Q: The target is a nuclear transport factor 2 family protein from a Chloroflexota bacterium.

Target sequence: MPMMTVRGRVQGTRTARASEGVAMSEHPNVALVRRGYEAFANGDAETLAELIAEDAVWHVGGRNLFTDTYRGREAIFTYFRKLRDFTNETIAVEVHDVLANDEHAVALVHMTGRRARNELDSLATTSFHMRDGRVTEAWTFHENQYAADEFFSYRKHSQDRMP

Starting minibinder: MANEKLSPEERKEAIEELQEMLEDPDPEDVQAIRAALFFFNENPEPTLLDLLAMDKDEFVKKYNVPEERKDEIEDRAEDILVERGIIN

Folding the sequences together gives this model.
Amino acid sequence: MPMMTVRGRVQGTRTARASEGVAMSEHPNVALVRRGYEAFANGDAETLAELIAEDAVWHVGGRNLFTDTYRGREAIFTYFRKLRDFTNETIAVEVHDVLANDEHAVALVHMTGRRARNELDSLATTSFHMRDGRVTEAWTFHENQYAADEFFSYRKHSQDRMP
Amino acid sequence: MANEKLSPEERKEAIEELQEMLEDPDPEDVQAIRAALFFFNENPEPTLLDLLAMDKDEFVKKYNVPEERKDEIEDRAEDILVERGIIN
Repeated sequence: MPMMTVRGRVQGTRTARASEGVAMSEHPNVALVRRGYEAFANGDAETLAELIAEDAVWHVGGRNLFTDTYRGREAIFTYFRKLRDFTNETIAVEVHDVLANDEHAVALVHMTGRRARNELDSLATTSFHMRDGRVTEAWTFHENQYAADEFFSYRKHSQDRMP
Repeated sequence: MANEKLSPEERKEAIEELQEMLEDPDPEDVQAIRAALFFFNENPEPTLLDLLAMDKDEFVKKYNVPEERKDEIEDRAEDILVERGIIN
């Protein structure tokens, strides 16, 4: 808050906080991306369909079972559903910050999830292309892609199943 | 790790083995074997990811399984598939 900080109206006793003062509207694409993460968290496919272009492309990197380029809203929603099923509905994304302009957004997030005795606990960045109030393309980058690859490739193995 | 499809022959062998197991099953494993069979019957071209990310709600509904047991049952189904050599 650059101007006069949080305050009540005080004419006889002047407080130094202004403001409320600066119009602090964030870029509309910041709000759009935050709505998208909230909709993902709630399984709100209708809202996600408003926010993701029909022909959008999702690039999932790394070398794991999910690694692919998902083309079109239907493929992207299938990918989201498999994330939830793979993690027994424990996948969660906490948004730390969102930065955006007319054409791009970047979300700084903390992703968590569990499958069996393995846990995902990863800082990640998702970059977005934006057009006409919709996401048209996305890339997710994990801080430690090796750990993410291990989690998203987890499967039981005969040696690991000793009674 | 590659997300590969099971061949039609591998799927057929999996179904046959699971059906054979149901002829005289360990009672504690009945629901897990049923879950694996349900998955293969519903997926004619399954991938490894499909198997590891089963739609648990469908088999829970079909076999009237308590919601709190669905993850345990899928976990045991995966164990059975590994133990029988159906997946690695």

A: All structures and effects described here are computed, not measured by experiment.

Q: What does the first step, p.Asp55Pro/p.Glu83Asn, do?

A: The modelled interaction gets stronger, and both substitutions are kept. In binder helix 5, Asn83 hydrogen-bonds to target His157, where glutamate had no lasting contact. Loop residue 55 only grazes target Asp85 either way, though proline removes a nearby like charge. The binder also shifts: its Met1 reaches target Arg63 and Tyr154, and its Lys56 trades hydrogen bonds for a salt bridge with target Glu89. Neither substitution can be credited alone.

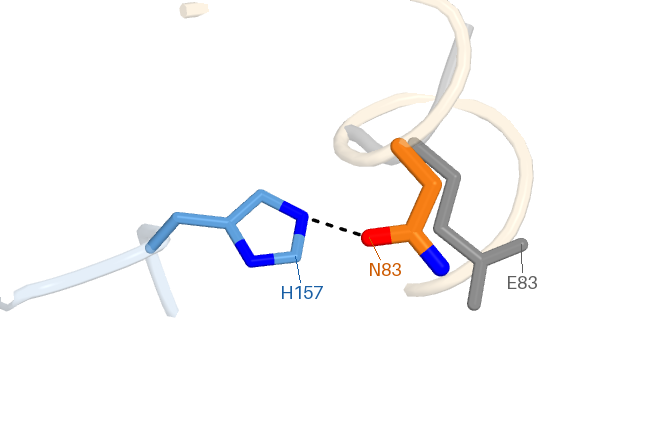
The p.Glu83Asn substitution near target His157, with the old side chain gray, the new one orange and target residues blue. Throughout, dashed lines are the polar contacts of just the one model drawn; only those that persist from model to model count as bonds in the text.

Q: What about p.Asn41Lys/p.Leu48Ile?

A: This is a predicted gain, so both join the best design so far. Binder position 41, in helix 2, makes no lasting target contact before or after. In helix 3, Ile48 rests against target Leu65 and Tyr154, as leucine did. Both side chains suit that hydrophobic surface, and the contacts do not explain the gain.

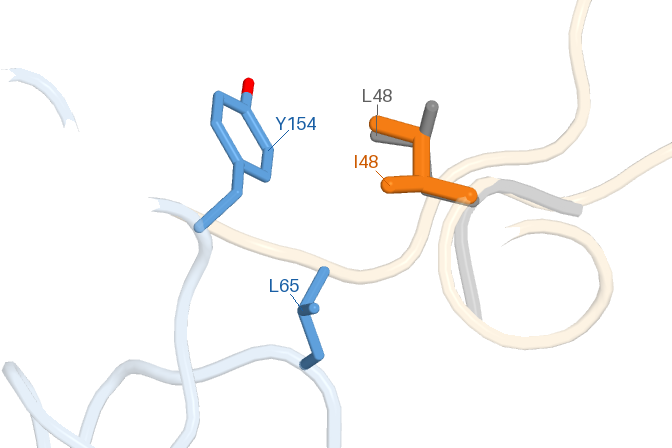
The p.Leu48Ile substitution beside target Leu65 and Tyr154.

Q: How does p.Ala2Leu/p.Asn3Gly fare?

A: The variant is predicted to bind more weakly and is dropped. In the binder's N-terminal loop, Leu2 only brushes target Asn64 and Leu65, as alanine did, while Gly3 gives up asparagine's contact with Leu65. Binder Met1 also loses target Arg63, Ser153 and Tyr154. Glycine, flexible and without a side chain, may loosen this end.

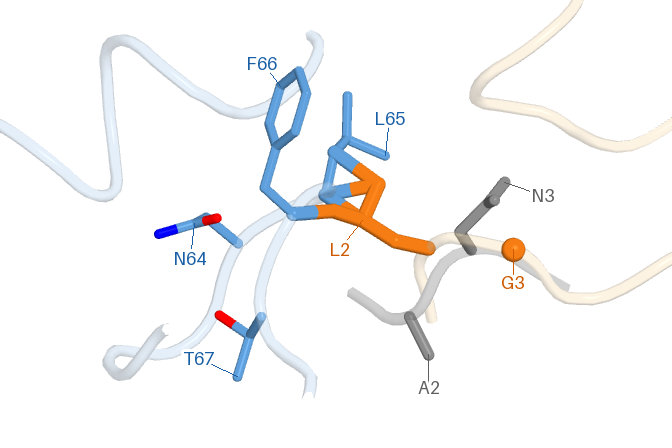
The p.Ala2Leu/p.Asn3Gly substitutions near target Asn64 and Leu65.

Q: And p.Ala2Ile/p.Asp50Glu?

A: The predicted loss is large, and neither is kept. Previously, binder Ala2 grazed target Asn64 and Leu65, and Asp50 in helix 3 formed a salt bridge with target Lys82. Glutamate keeps the charge but reaches farther, which may fit poorly. The variant cannot be placed reliably on the target, so the cause stays uncertain.

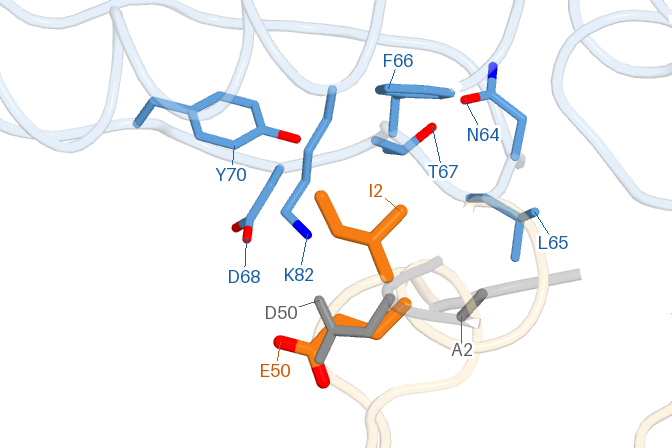
The p.Ala2Ile/p.Asp50Glu substitutions with target Asn64, Leu65 and Lys82.

Q: What happens with p.Leu49Val/p.Glu74Gln?

A: The modelled interaction is about unchanged, and the best design so far stays. In binder helix 3, the smaller Val49 still meets target Leu65, Phe66 and Lys82. In helix 5, Gln74 hydrogen-bonds to target Arg115, whereas glutamate only skimmed target Asn88. The binder shifts, bonding its Asn3 to target Asp68 but losing Met1's contacts with Arg63, Ser153 and Tyr154, so the changes may cancel.

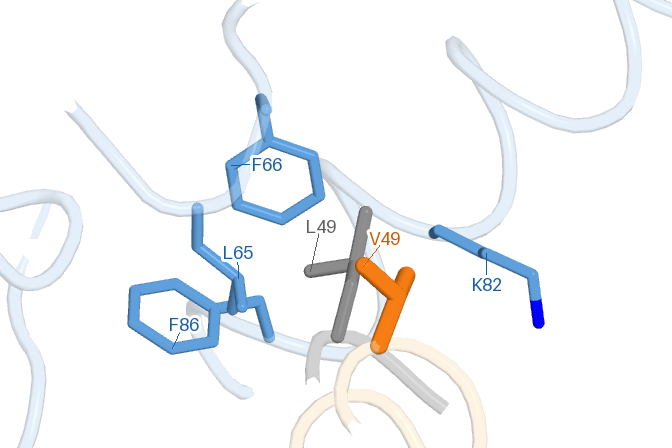
The p.Leu49Val substitution among target Leu65, Phe66, Lys82 and Phe86.

Q: What does p.Asp71Ser/p.Glu74Gln do?

A: The predicted effect is strongly negative, so both are discarded. In binder helix 5, Asp71 lay against target Asn88 and Ala116, hydrogen-bonding to the former and to the latter's backbone. Serine keeps only the Asn88 bond, and Gln74 hardly reaches target Arg115. Binder Asp75 and Asp79 also lose salt bridges to target Arg117. Since Gln74 was tolerated in the previous step, serine is the likelier cause.

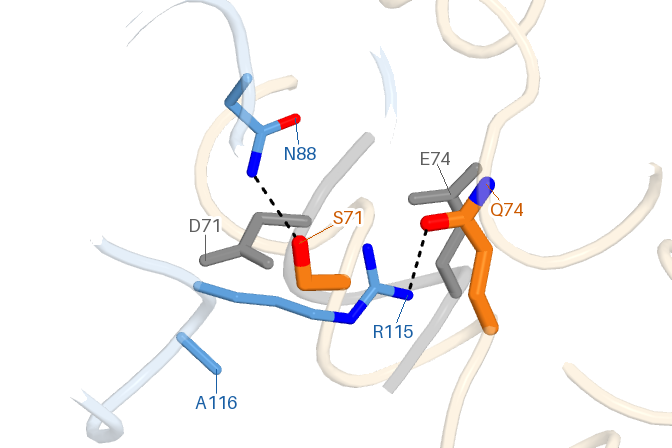
The p.Asp71Ser/p.Glu74Gln substitutions near target Asn88, Arg115 and Ala116.

Q: How about p.Leu52Ile/p.Asp71Arg?

A: The modelled interaction gets much weaker, and neither carries forward. Leu52, in binder helix 3, sat against target Phe86 and Tyr154, and isoleucine branches differently. Arg71 replaces the hydrogen-bonding aspartate with a long, positive side chain near several target arginines. Repulsion is plausible, but there is no dependable model of this complex to show it.

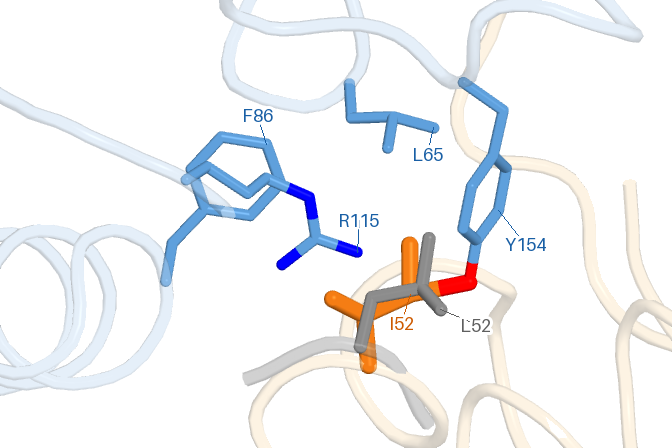
The p.Leu52Ile substitution near target Phe86 and Tyr154.

Q: What comes of p.Asp50Trp/p.Asn83His?

A: It brings a large predicted loss and is set aside, with no trustworthy bound arrangement. Bulky, neutral tryptophan cannot reproduce binder Asp50's salt bridge to target Lys82. Binder Asn83 no longer has a lasting target contact in the best design so far, so suspicion falls more on position 50.

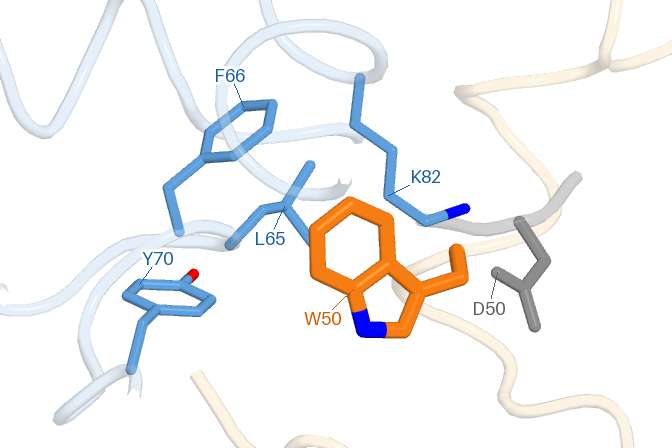
The p.Asp50Trp substitution with target Leu65, Phe66, Tyr70 and Lys82.

Q: And p.Asp50Ile/p.Asn88Gln?

A: This variant is predicted to bind far more weakly and is not kept. Isoleucine removes the charge facing target Lys82. The binder's C-terminal Asn88 bonded to target Tyr154 through its backbone, which glutamine could in principle do too. The new placement is uncertain, but losses with glutamate, tryptophan and isoleucine suggest that position 50 needs both aspartate's charge and its short reach, although each came with another substitution.

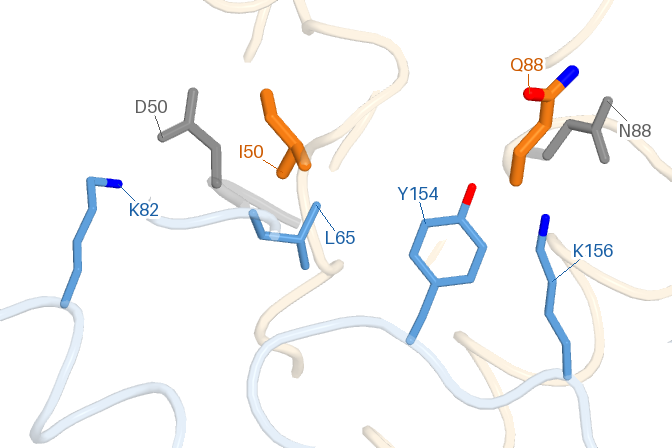
The p.Asp50Ile/p.Asn88Gln substitutions with target Lys82 and Tyr154.

Q: What is the effect of p.Asp71Glu/p.Ile87Glu?

A: The predicted effect is sharply negative, and both are left out. Binder Glu71 keeps target Asn88 and adds a salt bridge to Arg114, but loses Ala116. In the binder's C-terminal loop, Glu87 still touches target Tyr154 and adds a hydrogen bond, while putting charge where isoleucine was hydrophobic. Binder Asp79 loses target Arg117, and binder Asn88 loses Tyr154. The new bonds apparently do not repay those displaced.

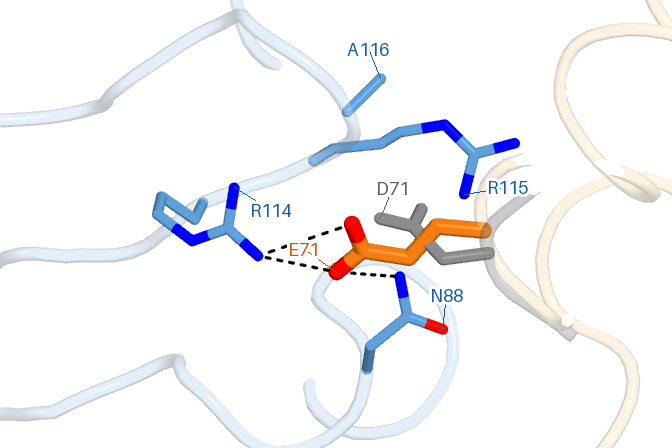
The p.Asp71Glu substitution near target Asn88, Arg114 and Ala116.

Q: What about p.Ile48Lys/p.Pro55Ile?

A: A large predicted loss rules this pair out. Lysine brings charge to the spot where binder Ile48 met target Leu65 and Tyr154, and isoleucine replaces the rigid loop proline that now rests on target Asp85. Either could disturb the fit, and the complex is too uncertain to tell which.

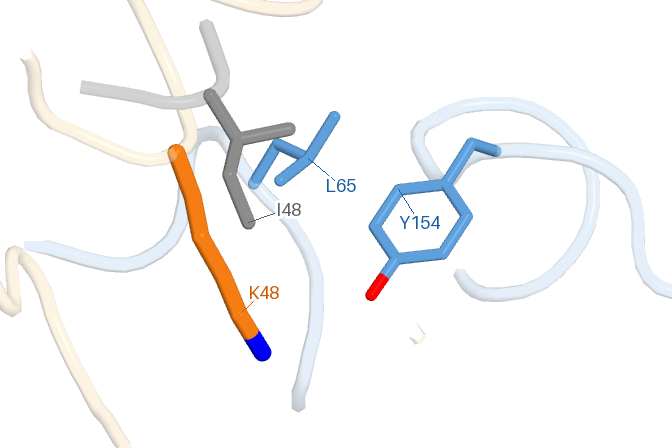
The p.Ile48Lys substitution beside target Leu65 and Tyr154.

Q: How does p.Pro55Val/p.Glu78Gln turn out?

A: The modelled interaction weakens greatly, so neither is retained. Glu78, in binder helix 5, formed a salt bridge with target Arg115, touched Tyr154 and hydrogen-bonded to the Arg155 backbone. Glutamine has a similar shape but no charge, and valine again removes the proline by target Asp85. Without a credible bound model, their effects remain unresolved.

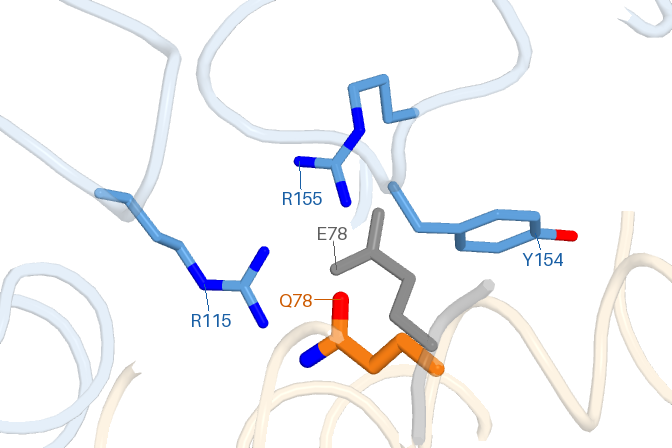
The p.Glu78Gln substitution with target Arg115, Tyr154 and Arg155.

Q: What does p.Ala53Thr/p.Val82Pro do?

A: Predicted binding is much weaker, and the pair is dropped. In the binder loop after helix 3, Thr53 gains a hydrogen bond to target Lys82 and keeps Phe86, but loses alanine's contact with Asp85. Pro82 gives up valine's contacts with target Tyr154 and Lys156, and may distort binder helix 5. Binder Glu74 gains a salt bridge to target Arg115, while Met1 loses Arg63, Ser153 and Tyr154.

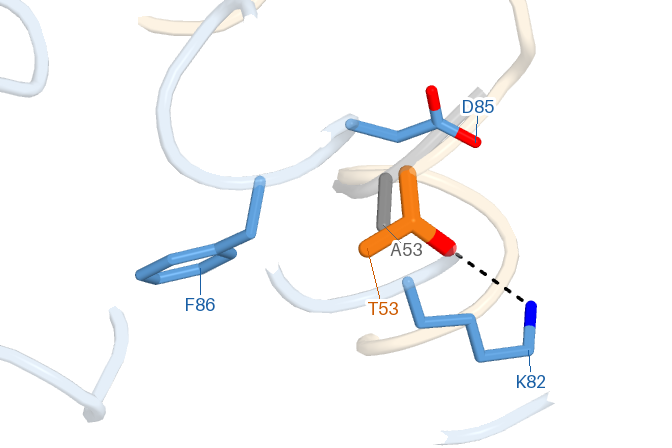
The p.Ala53Thr substitution among target Lys82, Asp85 and Phe86.

Q: And p.Asp71Tyr/p.Asp75Asn?

A: The predicted effect is heavily negative, and neither stays. Binder Tyr71 touches target Asn88 but loses aspartate's hydrogen bonds. Asn75, also in helix 5, still meets target Ala116 but loses the salt bridges to Arg117 and Arg155. Binder Ala53 and Pro55 leave target Asp85, and binder Lys70 leaves target Asn88. This basic patch probably needs acidic partners.

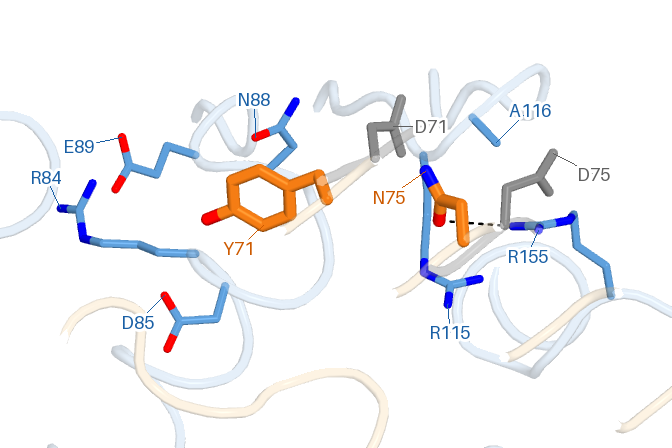
The p.Asp71Tyr/p.Asp75Asn substitutions near target Asn88, Ala116 and Arg155.

Q: What happens with p.Ala2Leu/p.Ala36Leu?

A: The variant is predicted to bind more tightly, and both are kept. Binder Leu2 now settles against target Asn64 and Leu65, which alanine only grazed, and binder Leu49 gains target Phe86. Position 36, in helix 2, has no lasting target contact with either side chain. Met1 again loses Arg63, Ser153 and Tyr154, so those contacts seem dispensable. The earlier loss with Leu2 may therefore reflect Gly3, though a contribution from Leu36 here cannot be excluded.

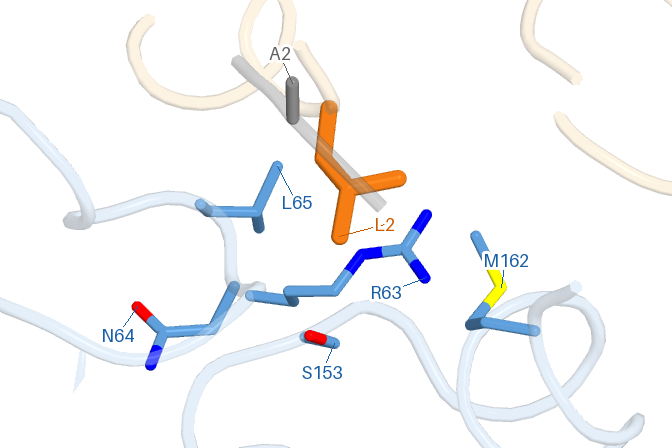
The p.Ala2Leu substitution near target Arg63, Asn64 and Leu65.

Q: Which design is best overall?

A: It is the one carrying p.Ala2Leu/p.Ala36Leu/p.Asn41Lys/p.Leu48Ile/p.Asp55Pro/p.Glu83Asn, which is predicted to bind far more tightly than the start, with a confidently modelled interface.

Final sequence: MLNEKLSPEERKEAIEELQEMLEDPDPEDVQAIRALLFFFKENPEPTILDLLAMPKDEFVKKYNVPEERKDEIEDRAEDILVNRGIIN

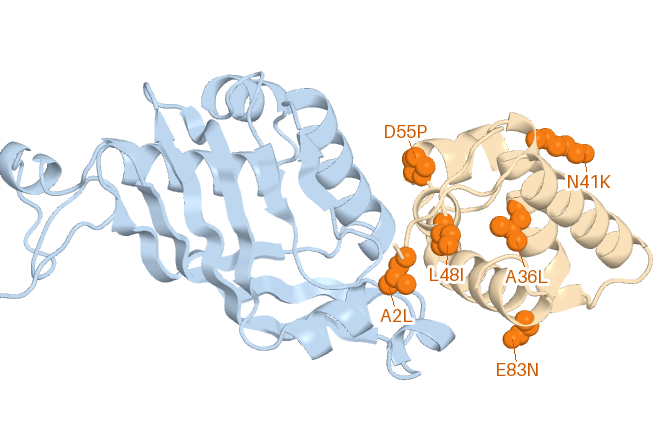
The whole final complex, with the target pale blue, the binder pale orange and side chains differing from the start as orange spheres.

Q: What does this target want from a binder?

A: The predictions favor hydrophobic side chains at binder positions 2, 48, 49, 52, 82 and 87, covering target Leu65, Phe66, Phe86 and Tyr154. They also favor acids facing the target's basic residues: binder Asp50 for Lys82, and binder Asp75, Glu78 and Asp79 for the patch of Arg115, Arg117 and Arg155. Binder Asp71 appears best placed to hydrogen-bond with target Asn88 and the Ala116 backbone, since every replacement accompanied a large predicted loss. Compact Ala53 and Pro55 fit against target Asp85, while binder Lys56 and Lys70 engage target Glu89 and Asn88.

Because the substitutions came in pairs, these preferences are inferences. The predictions argue against neutralizing the interface acids, lengthening Asp50 or Asp71 even to glutamate, putting charge at binder position 48 or 87, and introducing glycine at position 3 or proline at position 82.